A tyrosine projecting from a loop lay at the center of the binding site on the target, an archaeal NYN domain-containing protein. The binder was an antibody Fv with heavy and light variable domains. All structures and effects on binding described here were computed, not measured.

Target sequence: MFEKFKGKLESIVKNRKDANLAVFVDGPNILRKELNVDLAEIKRLLSKYGKIKIGKVFLNQYANNKLIEAVVNQGFESVVTVGDIDVSMAADAVEAVYNPAVQAIAFVTRDSDFLPAIVKAKRNGKETIVVLVEESSAAALKNNADHVIVLKKS

Starting design: VH: EVQLVESGPGLVKPSETLSLTCTVSRFSLDNSLLTWIRQPPGKGLEWIGGIILGRPAAYSSWAKSRVTISVDTSKNQFSLKLSSVTAADTAVYYCARGEPPDYMISYMFDLWGQGTLVTVSS VL: DIQMTQSPSSLSASVGDRVTITCQSIKSVGSYDLGWYQQKPGKAPKLLIYEADNLESGVPSRFSGSGSGTDFTLTISSLQPEDFATYYCAGLDAHISLFTFGQGTKVEIK

Folding the sequences together gives this model.
Amino acid sequence: MFEKFKGKLESIVKNRKDANLAVFVDGPNILRKELNVDLAEIKRLLSKYGKIKIGKVFLNQYANNKLIEAVVNQGFESVVTVGDIDVSMAADAVEAVYNPAVQAIAFVTRDSDFLPAIVKAKRNGKETIVVLVEESSAAALKNNADHVIVLKKS
Amino acid sequence: EVQLVESGPGLVKPSETLSLTCTVSRFSLDNSLLTWIRQPPGKGLEWIGGIILGRPAAYSSWAKSRVTISVDTSKNQFSLKLSSVTAADTAVYYCARGEPPDYMISYMFDLWGQGTLVTVSS
Amino acid sequence: DIQMTQSPSSLSASVGDRVTITCQSIKSVGSYDLGWYQQKPGKAPKLLIYEADNLESGVPSRFSGSGSGTDFTLTISSLQPEDFATYYCAGLDAHISLFTFGQGTKVEIK
Repeated sequence: MFEKFKGKLESIVKNRKDANLAVFVDGPNILRKELNVDLAEIKRLLSKYGKIKIGKVFLNQYANNKLIEAVVNQGFESVVTVGDIDVSMAADAVEAVYNPAVQAIAFVTRDSDFLPAIVKAKRNGKETIVVLVEESSAAALKNNADHVIVLKKS
Repeated sequence: EVQLVESGPGLVKPSETLSLTCTVSRFSLDNSLLTWIRQPPGKGLEWIGGIILGRPAAYSSWAKSRVTISVDTSKNQFSLKLSSVTAADTAVYYCARGEPPDYMISYMFDLWGQGTLVTVSS
Repeated sequence: DIQMTQSPSSLSASVGDRVTITCQSIKSVGSYDLGWYQQKPGKAPKLLIYEADNLESGVPSRFSGSGSGTDFTLTISSLQPEDFATYYCAGLDAHISLFTFGQGTKVEIK
């Protein structure tokens, strides 16, 4: 029991100290007024898993300038996407899978569309984190990610 | 009050380009979802496309090969060009505005022009 | 693209009746991505309900919206003579930036 707890603690400290993290945020599913999601809180929660080296928030063509500014002010790159956000986000995530400077990959989303990217990341030795809004979201993501964070709903 | 007014030719020949302008008064084109919607006679509403100033326009699947939406801020106008028209393009054309969101909130079409009938002669 | 199907296509009702119109999509729509519109003959549409269940300013309280996921409902609690019109739902697929209208529901007063 003690040895299991000690090993878990050491793993957490090592990941924070040594890991570069890529973070991909599914803007249309996450950055909604009714969800009250705070990008600063997401950054704090993910800091336990490493330093954010790549932080991208994917937005649709209707993203206004106030939203883009808020994203940039939180230290994320805003990616205004023409076409399907899921395709663009998955492509960038796969690029991060093969980036030797990246040790951990986090997906901030509400659905399971990114399961193939998670599986590929794990097969390439990357630590995987999924940030969900609600406990009931995306059971397949929960079962395949190394770490799951559920944001408080209100 | 805030108004949107469609203008353009009421009659267009087949294979030509339908060209419409929406003139806006008493609100800024900035941070509004500027939208074109049409309604063929006796049929339902059909979304064509929309644009936020400074961004690429979004189009319905049927529209994206034939439609261009653009904005002219110096005239407080936005426009629709629909190329290669046929009789199926005969409709009442509306311009509309969506409210600016804080965060990824669905744009609602809260203000509409009165509509203009465009007939494709055939 | 999202396909939005309204039911019924038309209905006849008496003044004072409770009227229910449904809107169903093939793909899940966020409840904040759905609106309801009223169109009277010869007029432009008018926004009634935004974000699935919020009443637009100036719309009578007899109108209400509900639903989530794939199924949404517009209700008129006590139909008035001025409520005969065609009603449309519209949904946004925020991942591809596409709006879609339902085919409409015509409400006629008996």

Numbering is sequential along each chain, and residues not marked heavy or light belong to the target. Initially, the central Tyr62 was surrounded by heavy Leu33, Ile52, Ala58 and Tyr107 and light Leu92, Ser97 and Phe99. Each variant was compared with the working design, the best so far, and its substitutions were carried forward only where stated.

The first variant was heavy Arg55→Lys + heavy Tyr107→Trp. The arginine had hydrogen-bonded to Asn65 and the Ala63 backbone, while the tyrosine lay against Tyr62 and bonded to its backbone. Predicted affinity was far lower. Lysine kept only the Ala63 bond, and tryptophan kept only the packing, suggesting a cost from lost polar contacts or the larger ring.

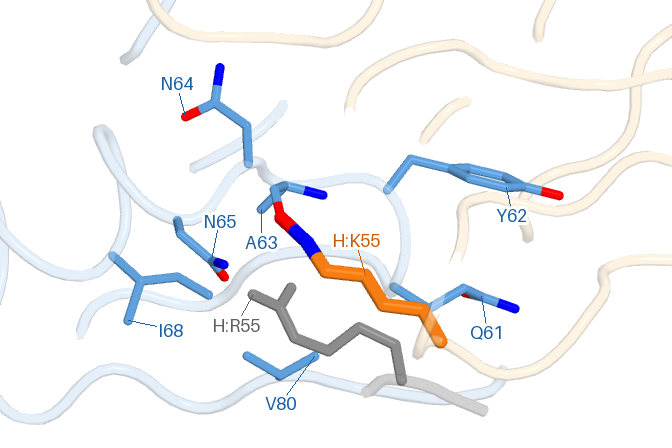
Heavy Arg55→Lys is shown near Ala63 and Asn65, with the old side chain gray, the new one orange and target residues blue. Here and below, any dashes link polar atoms that lie close in one sampled model; the description keeps to bonds found in a majority of the models.

Light Gly30→Asn + light Ser97→Ala replaced a glycine lacking stable contacts and a serine that touched and hydrogen-bonded to Gln61 and Tyr62. The variant ranked better and became the working design. Asparagine reached Arg32 and bonded to Glu34, while alanine fitted against Asn60, Gln61 and Tyr62, retaining the backbone bond to Tyr62. These gains may have outweighed the lost serine bond to Gln61.

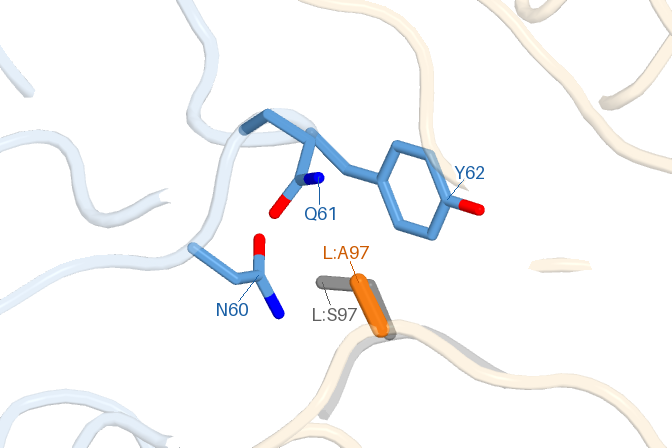
Light Ser97→Ala is shown beside Asn60, Gln61 and Tyr62.

Light Asp33→Ser + light Ala97→Leu altered the salt-bridge partner of Arg32 and the new alanine beside Tyr62. Predicted binding was greatly reduced. No reliable docking arrangement emerged, so lost charge pairing and crowding by leucine remained only possible explanations.

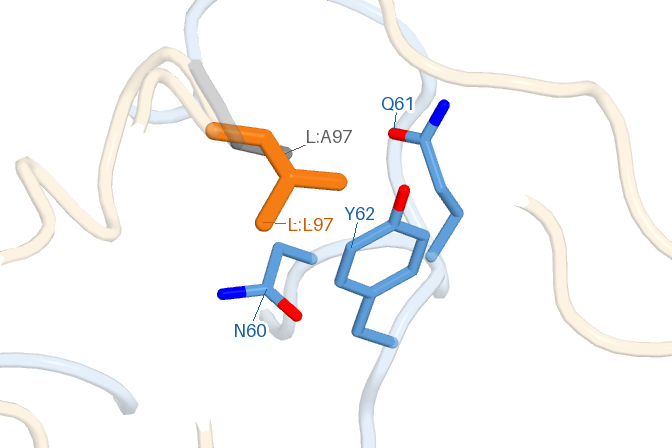
Light Ala97→Leu appears with Asn60, Gln61 and Tyr62.

In heavy Gly50→Trp + heavy Arg55→Thr, the glycine had grazed Tyr62, and the arginine had contacted Gln61, Ala63 and Asn65. This pair ranked far worse. The binder could not be placed with confidence, perhaps because tryptophan filled space needed by Tyr62.

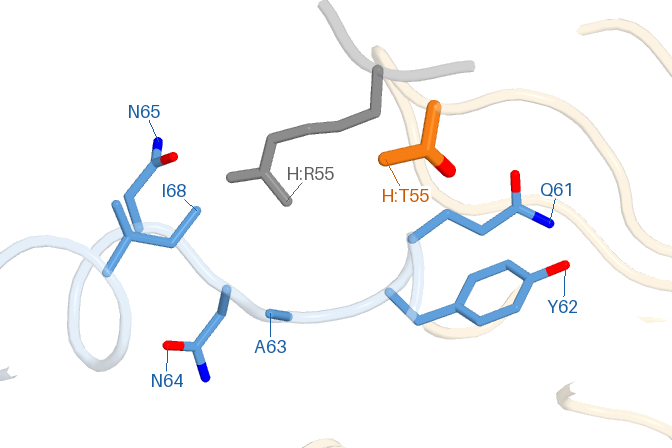
Heavy Arg55→Thr is drawn with Gln61, Ala63 and Asn65.

Heavy Asn31→Ser + heavy Arg55→Tyr changed two neighbors of Asn65, the first brushing it and the second hydrogen-bonding to it. The modelled interaction became weaker. Serine made no lasting contact, and tyrosine rested on Val80 without bonding to Ala63 or Asn65. A rigid ring may have suited this polar edge poorly.

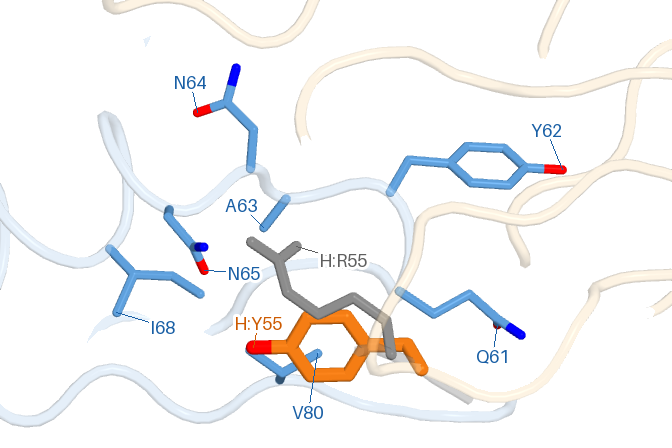
Heavy Arg55→Tyr is shown with Ala63, Asn65 and Val80.

Next came heavy Gly50→His + heavy Ile52→Glu, where glycine had skirted Tyr62 and isoleucine had packed against it. Predicted affinity fell sharply, and the binding geometry was uncertain. Added bulk and a charge in place of a hydrophobic contact plausibly disrupted the pocket around the ring.

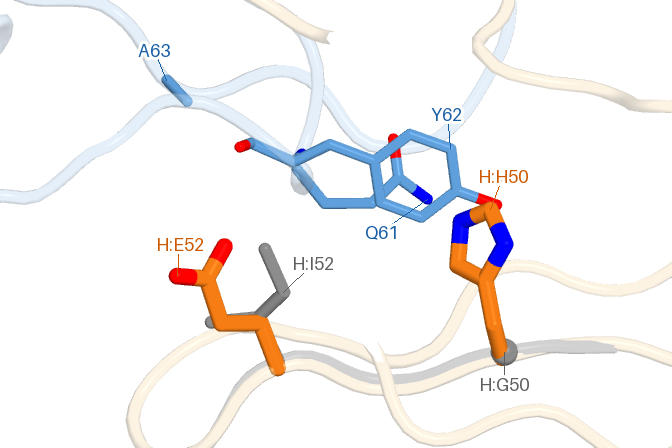
Heavy Gly50→His + heavy Ile52→Glu is laid onto the earlier design's pose beside Gln61, Tyr62 and Ala63.

Heavy Pro101→Gly + light Ile96→Thr replaced a proline whose backbone bonded to Asn64 and an isoleucine resting on Asp84. Predicted binding improved, and both substitutions were kept. Glycine had no persistent contact, threonine still touched Asp84, and heavy Arg55 gained a bond to the Gln61 backbone. A polar neighbor may have suited the aspartate, but the contacts did not clearly explain the gain.

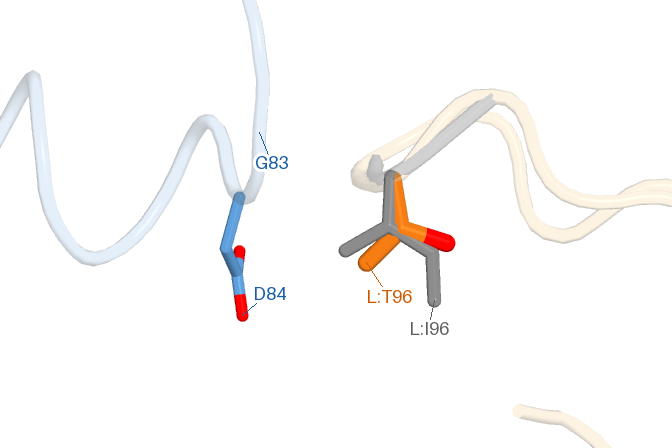
Light Ile96→Thr appears beside Gly83 and Asp84.

Heavy Ala58→Leu + light Ala94→Thr enlarged two alanines, the first against Gln61 and Tyr62, the second against Pro28 and backbone-bonded to Asn60. The result ranked far worse. Leucine kept the same partners and threonine traded Pro28 packing for an Asn29 bond, but the bonds from heavy Ala57 to Gln61 and light Asn30 to Glu34 disappeared, suggesting a shifted fit.

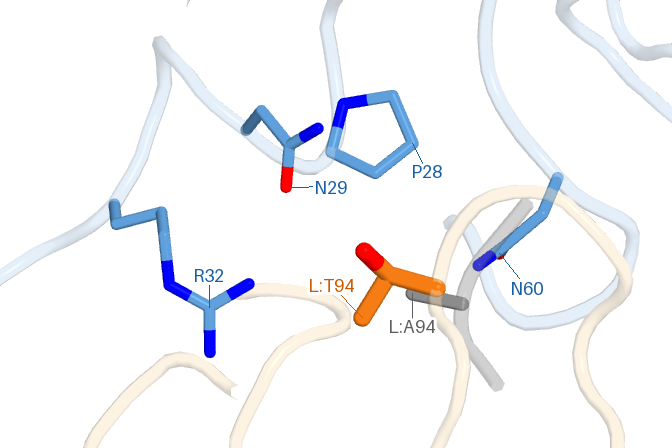
Light Ala94→Thr is drawn with Pro28, Asn29, Arg32 and Asn60.

In heavy Arg55→Ser + light Tyr32→Asn, arginine had bonded to Gln61, Ala63 and Asn65, and tyrosine had covered Lys33 and Glu34. Predicted binding was essentially unchanged, and the working design stood. Serine retained only the Gln61 backbone bond, and asparagine made glancing contacts. Neither large side chain therefore seemed essential, although opposing effects could have cancelled.

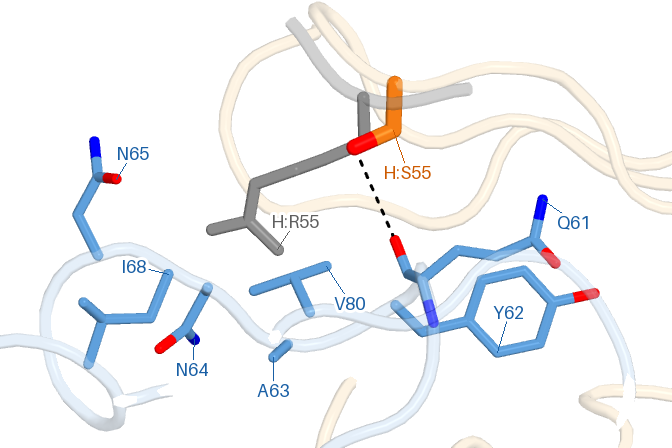
Heavy Arg55→Ser is shown near Gln61, Ala63 and Asn65.

Heavy Ala58→Leu + light Thr96→Ser changed the alanine beside Gln61 and Tyr62 and the threonine on Asp84. Predicted affinity was lower. Serine scarcely reached Asp84, and light Glu51 approached the like-charged Glu34. Both variants with this leucine lost the heavy Ala57 bond to Gln61, consistent with limited room there.

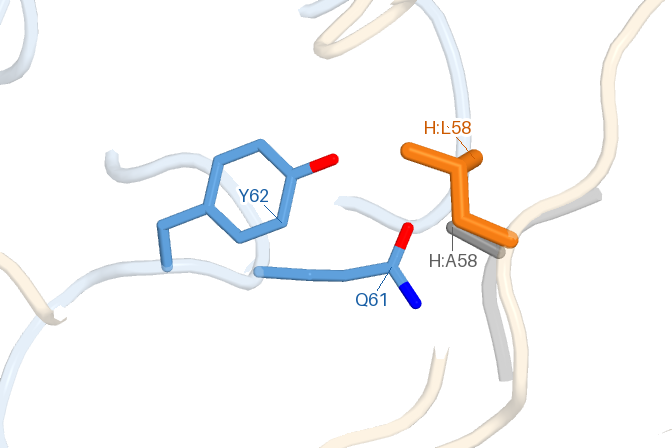
Heavy Ala58→Leu appears with Gln61 and Tyr62.

Heavy Leu33→Phe + heavy Tyr107→Phe involved two residues lining Tyr62, the latter also bonded to its backbone. The modelled interaction weakened greatly. Both rings contacted Tyr62, but that bond vanished, as did bonds elsewhere to Gln61 and Glu34. Either the missing hydroxyl or the bulk added at heavy position 33 could have been responsible.

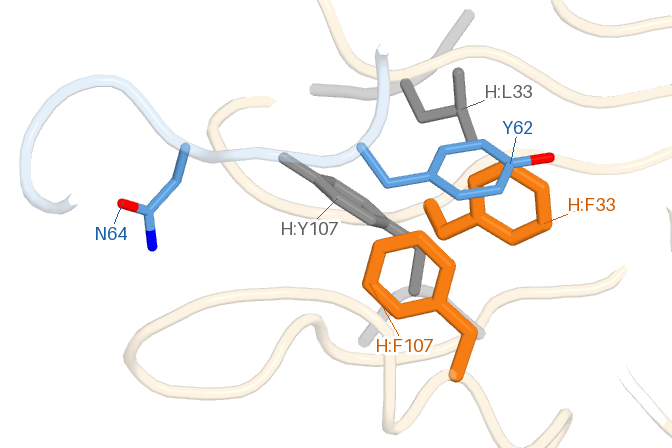
Heavy Leu33→Phe + heavy Tyr107→Phe is drawn beside Tyr62 and Asn64.

Heavy Met104→Phe + light Tyr32→Ala replaced a methionine touching Leu67 and the tyrosine over Lys33 and Glu34. The modelled interaction grew stronger, making this the working design. Phenylalanine spanned Leu31, Arg32, Lys33 and Leu67, whereas alanine made little contact. Heavy Tyr103 moved onto Lys66 and Ala70, and the heavy Asp102 backbone bonded to Asn64. The new ring probably suited the leucines and the nonpolar stems of the basic residues, although its effect was not isolated.

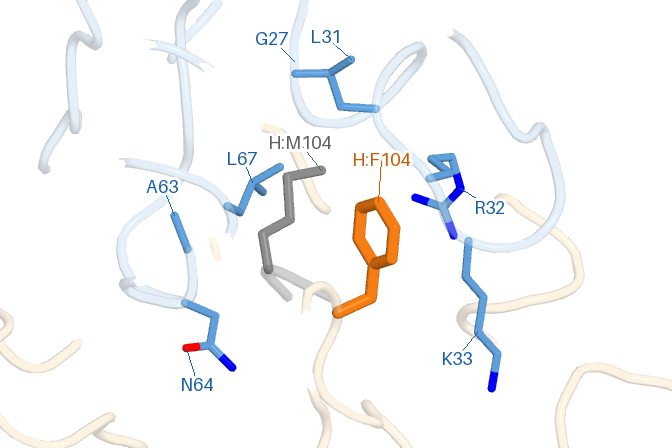
Heavy Met104→Phe is shown among Leu31, Arg32, Lys33 and Leu67.

In heavy Tyr107→Ile + light Ala97→Ile, both original residues had packed against Tyr62, with the alanine also touching Asn60. Predicted binding was sharply reduced. The isoleucines kept those partners, but light position 97 lost its backbone bond to Tyr62. As with leucine there, a larger side chain may not have fitted.

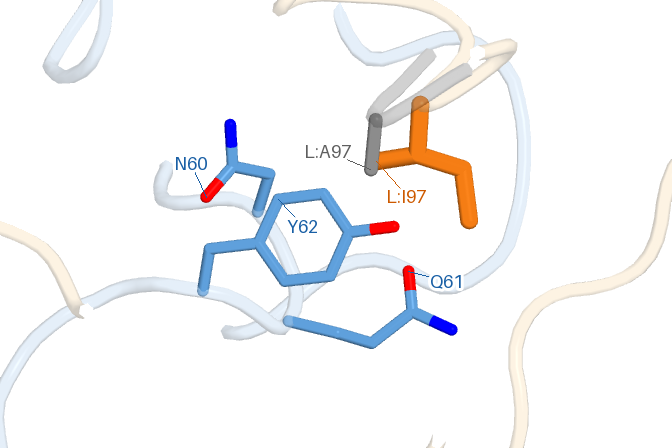
Light Ala97→Ile appears beside Asn60, Gln61 and Tyr62.

Heavy Arg55→Ser + heavy Tyr107→Phe changed the arginine bonded to Ala63 and Asn65 and the tyrosine against Tyr62. It ranked far worse. Serine only brushed Gln61, phenylalanine stayed on Tyr62, and heavy Asp102 lost its Asn64 bond and Lys66 salt bridge. The earlier tolerance of this serine cast suspicion on the missing tyrosine hydroxyl, although that group showed no steady bond to the target in this working design.

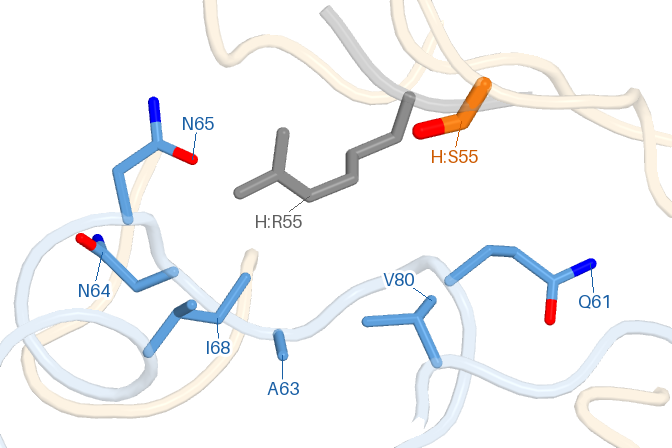
Heavy Arg55→Ser is drawn with Gln61, Ala63, Asn64 and Asn65.

Heavy Ala58→Gly + light Asn30→Ile replaced an alanine against Tyr62 and an asparagine that by then touched Arg32 and bonded to Asn29 and Arg110. Predicted affinity dropped steeply. Glycine hardly reached Tyr62, and isoleucine kept only the Arg32 contact. Lost packing and lost hydrogen bonds may both have contributed.

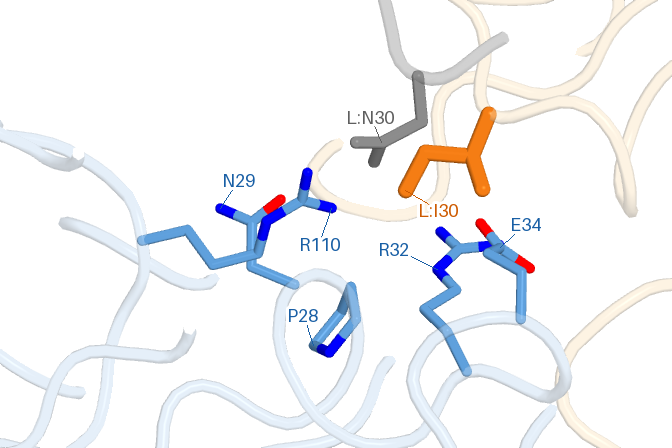
Light Asn30→Ile is shown with Asn29, Arg32 and Arg110.

In light Asp33→Asn + light Leu92→Phe, aspartate had paired with Arg32, and leucine had lain at the fringe of Tyr62. The variant ranked worse. Phenylalanine packed against Tyr62, but asparagine had no stable partner, suggesting that the added packing did not repay the lost salt bridge.

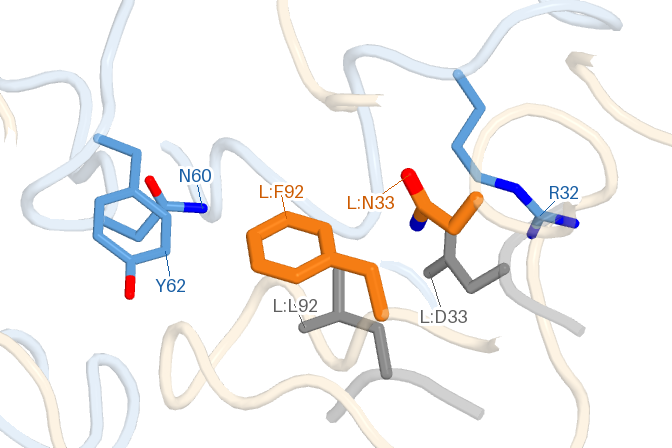
Light Asp33→Asn + light Leu92→Phe appears with Arg32, Asn60 and Tyr62.

Heavy Tyr103→Gln + heavy Tyr107→Lys exchanged one ring lying on Lys66 and Ala70 and another on Tyr62. Predicted binding was reduced. Glutamine contacted Arg32, Lys33, Asn64 and Leu67, while lysine made no sustained contact and heavy Asp102 lost its salt bridge. The glutamine contacts may have partly offset the loss beside Tyr62.

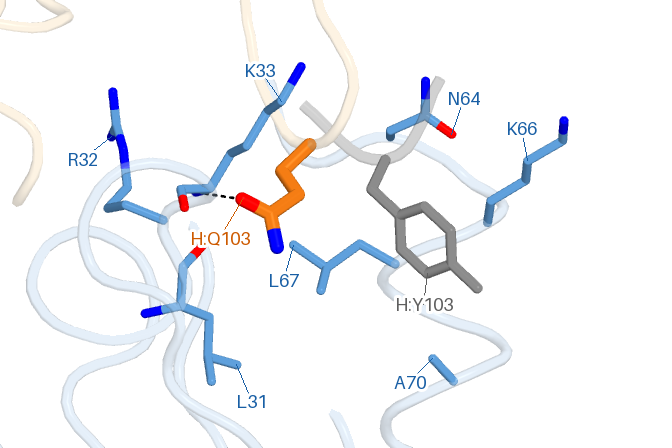
Heavy Tyr103→Gln is drawn with Arg32, Lys33, Asn64, Lys66, Leu67 and Ala70.

The best design overall carried heavy Pro101→Gly + heavy Met104→Phe + light Gly30→Asn + light Tyr32→Ala + light Ile96→Thr + light Ser97→Ala. It ranked far better than the start, and its interface was predicted with confidence.

Final design: VH: EVQLVESGPGLVKPSETLSLTCTVSRFSLDNSLLTWIRQPPGKGLEWIGGIILGRPAAYSSWAKSRVTISVDTSKNQFSLKLSSVTAADTAVYYCARGEPGDYFISYMFDLWGQGTLVTVSS VL: DIQMTQSPSSLSASVGDRVTITCQSIKSVNSADLGWYQQKPGKAPKLLIYEADNLESGVPSRFSGSGSGTDFTLTISSLQPEDFATYYCAGLDAHTALFTFGQGTKVEIK

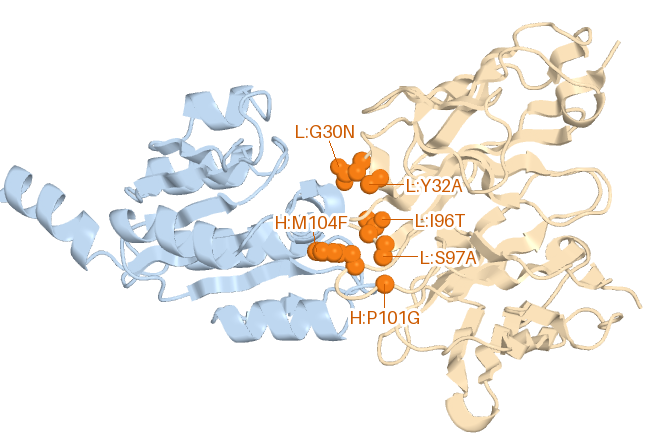
The final complex is shown with the target pale blue, the binder pale orange and side chains differing from the start as orange spheres.

The predictions favored a close-fitting pocket for Tyr62, lined by hydrophobic heavy Leu33 and Ile52, light Phe99, and heavy Tyr107, which was replaced only in variants that ranked worse. Small residues completed it: heavy Gly50, heavy Ala58 and light Ala97. Around the pocket, the preferred design placed aromatic heavy Phe104 against Leu31 and Leu67, acidic light Asp33 and heavy Asp102 opposite Arg32 and Lys66, and polar light Asn30 and Thr96 near Asn29 and Asp84, respectively. Light His95 bonded to Asp26, Asn29 and Ile85 but was never varied, while heavy position 55 and light position 32 appeared to accept smaller residues. Because substitutions came in pairs, individual preferences remained inferences. On balance, the predictions argued against crowding the Tyr62 pocket, placing charge within it, or removing the polar and acidic partners of Asn29 and Arg32.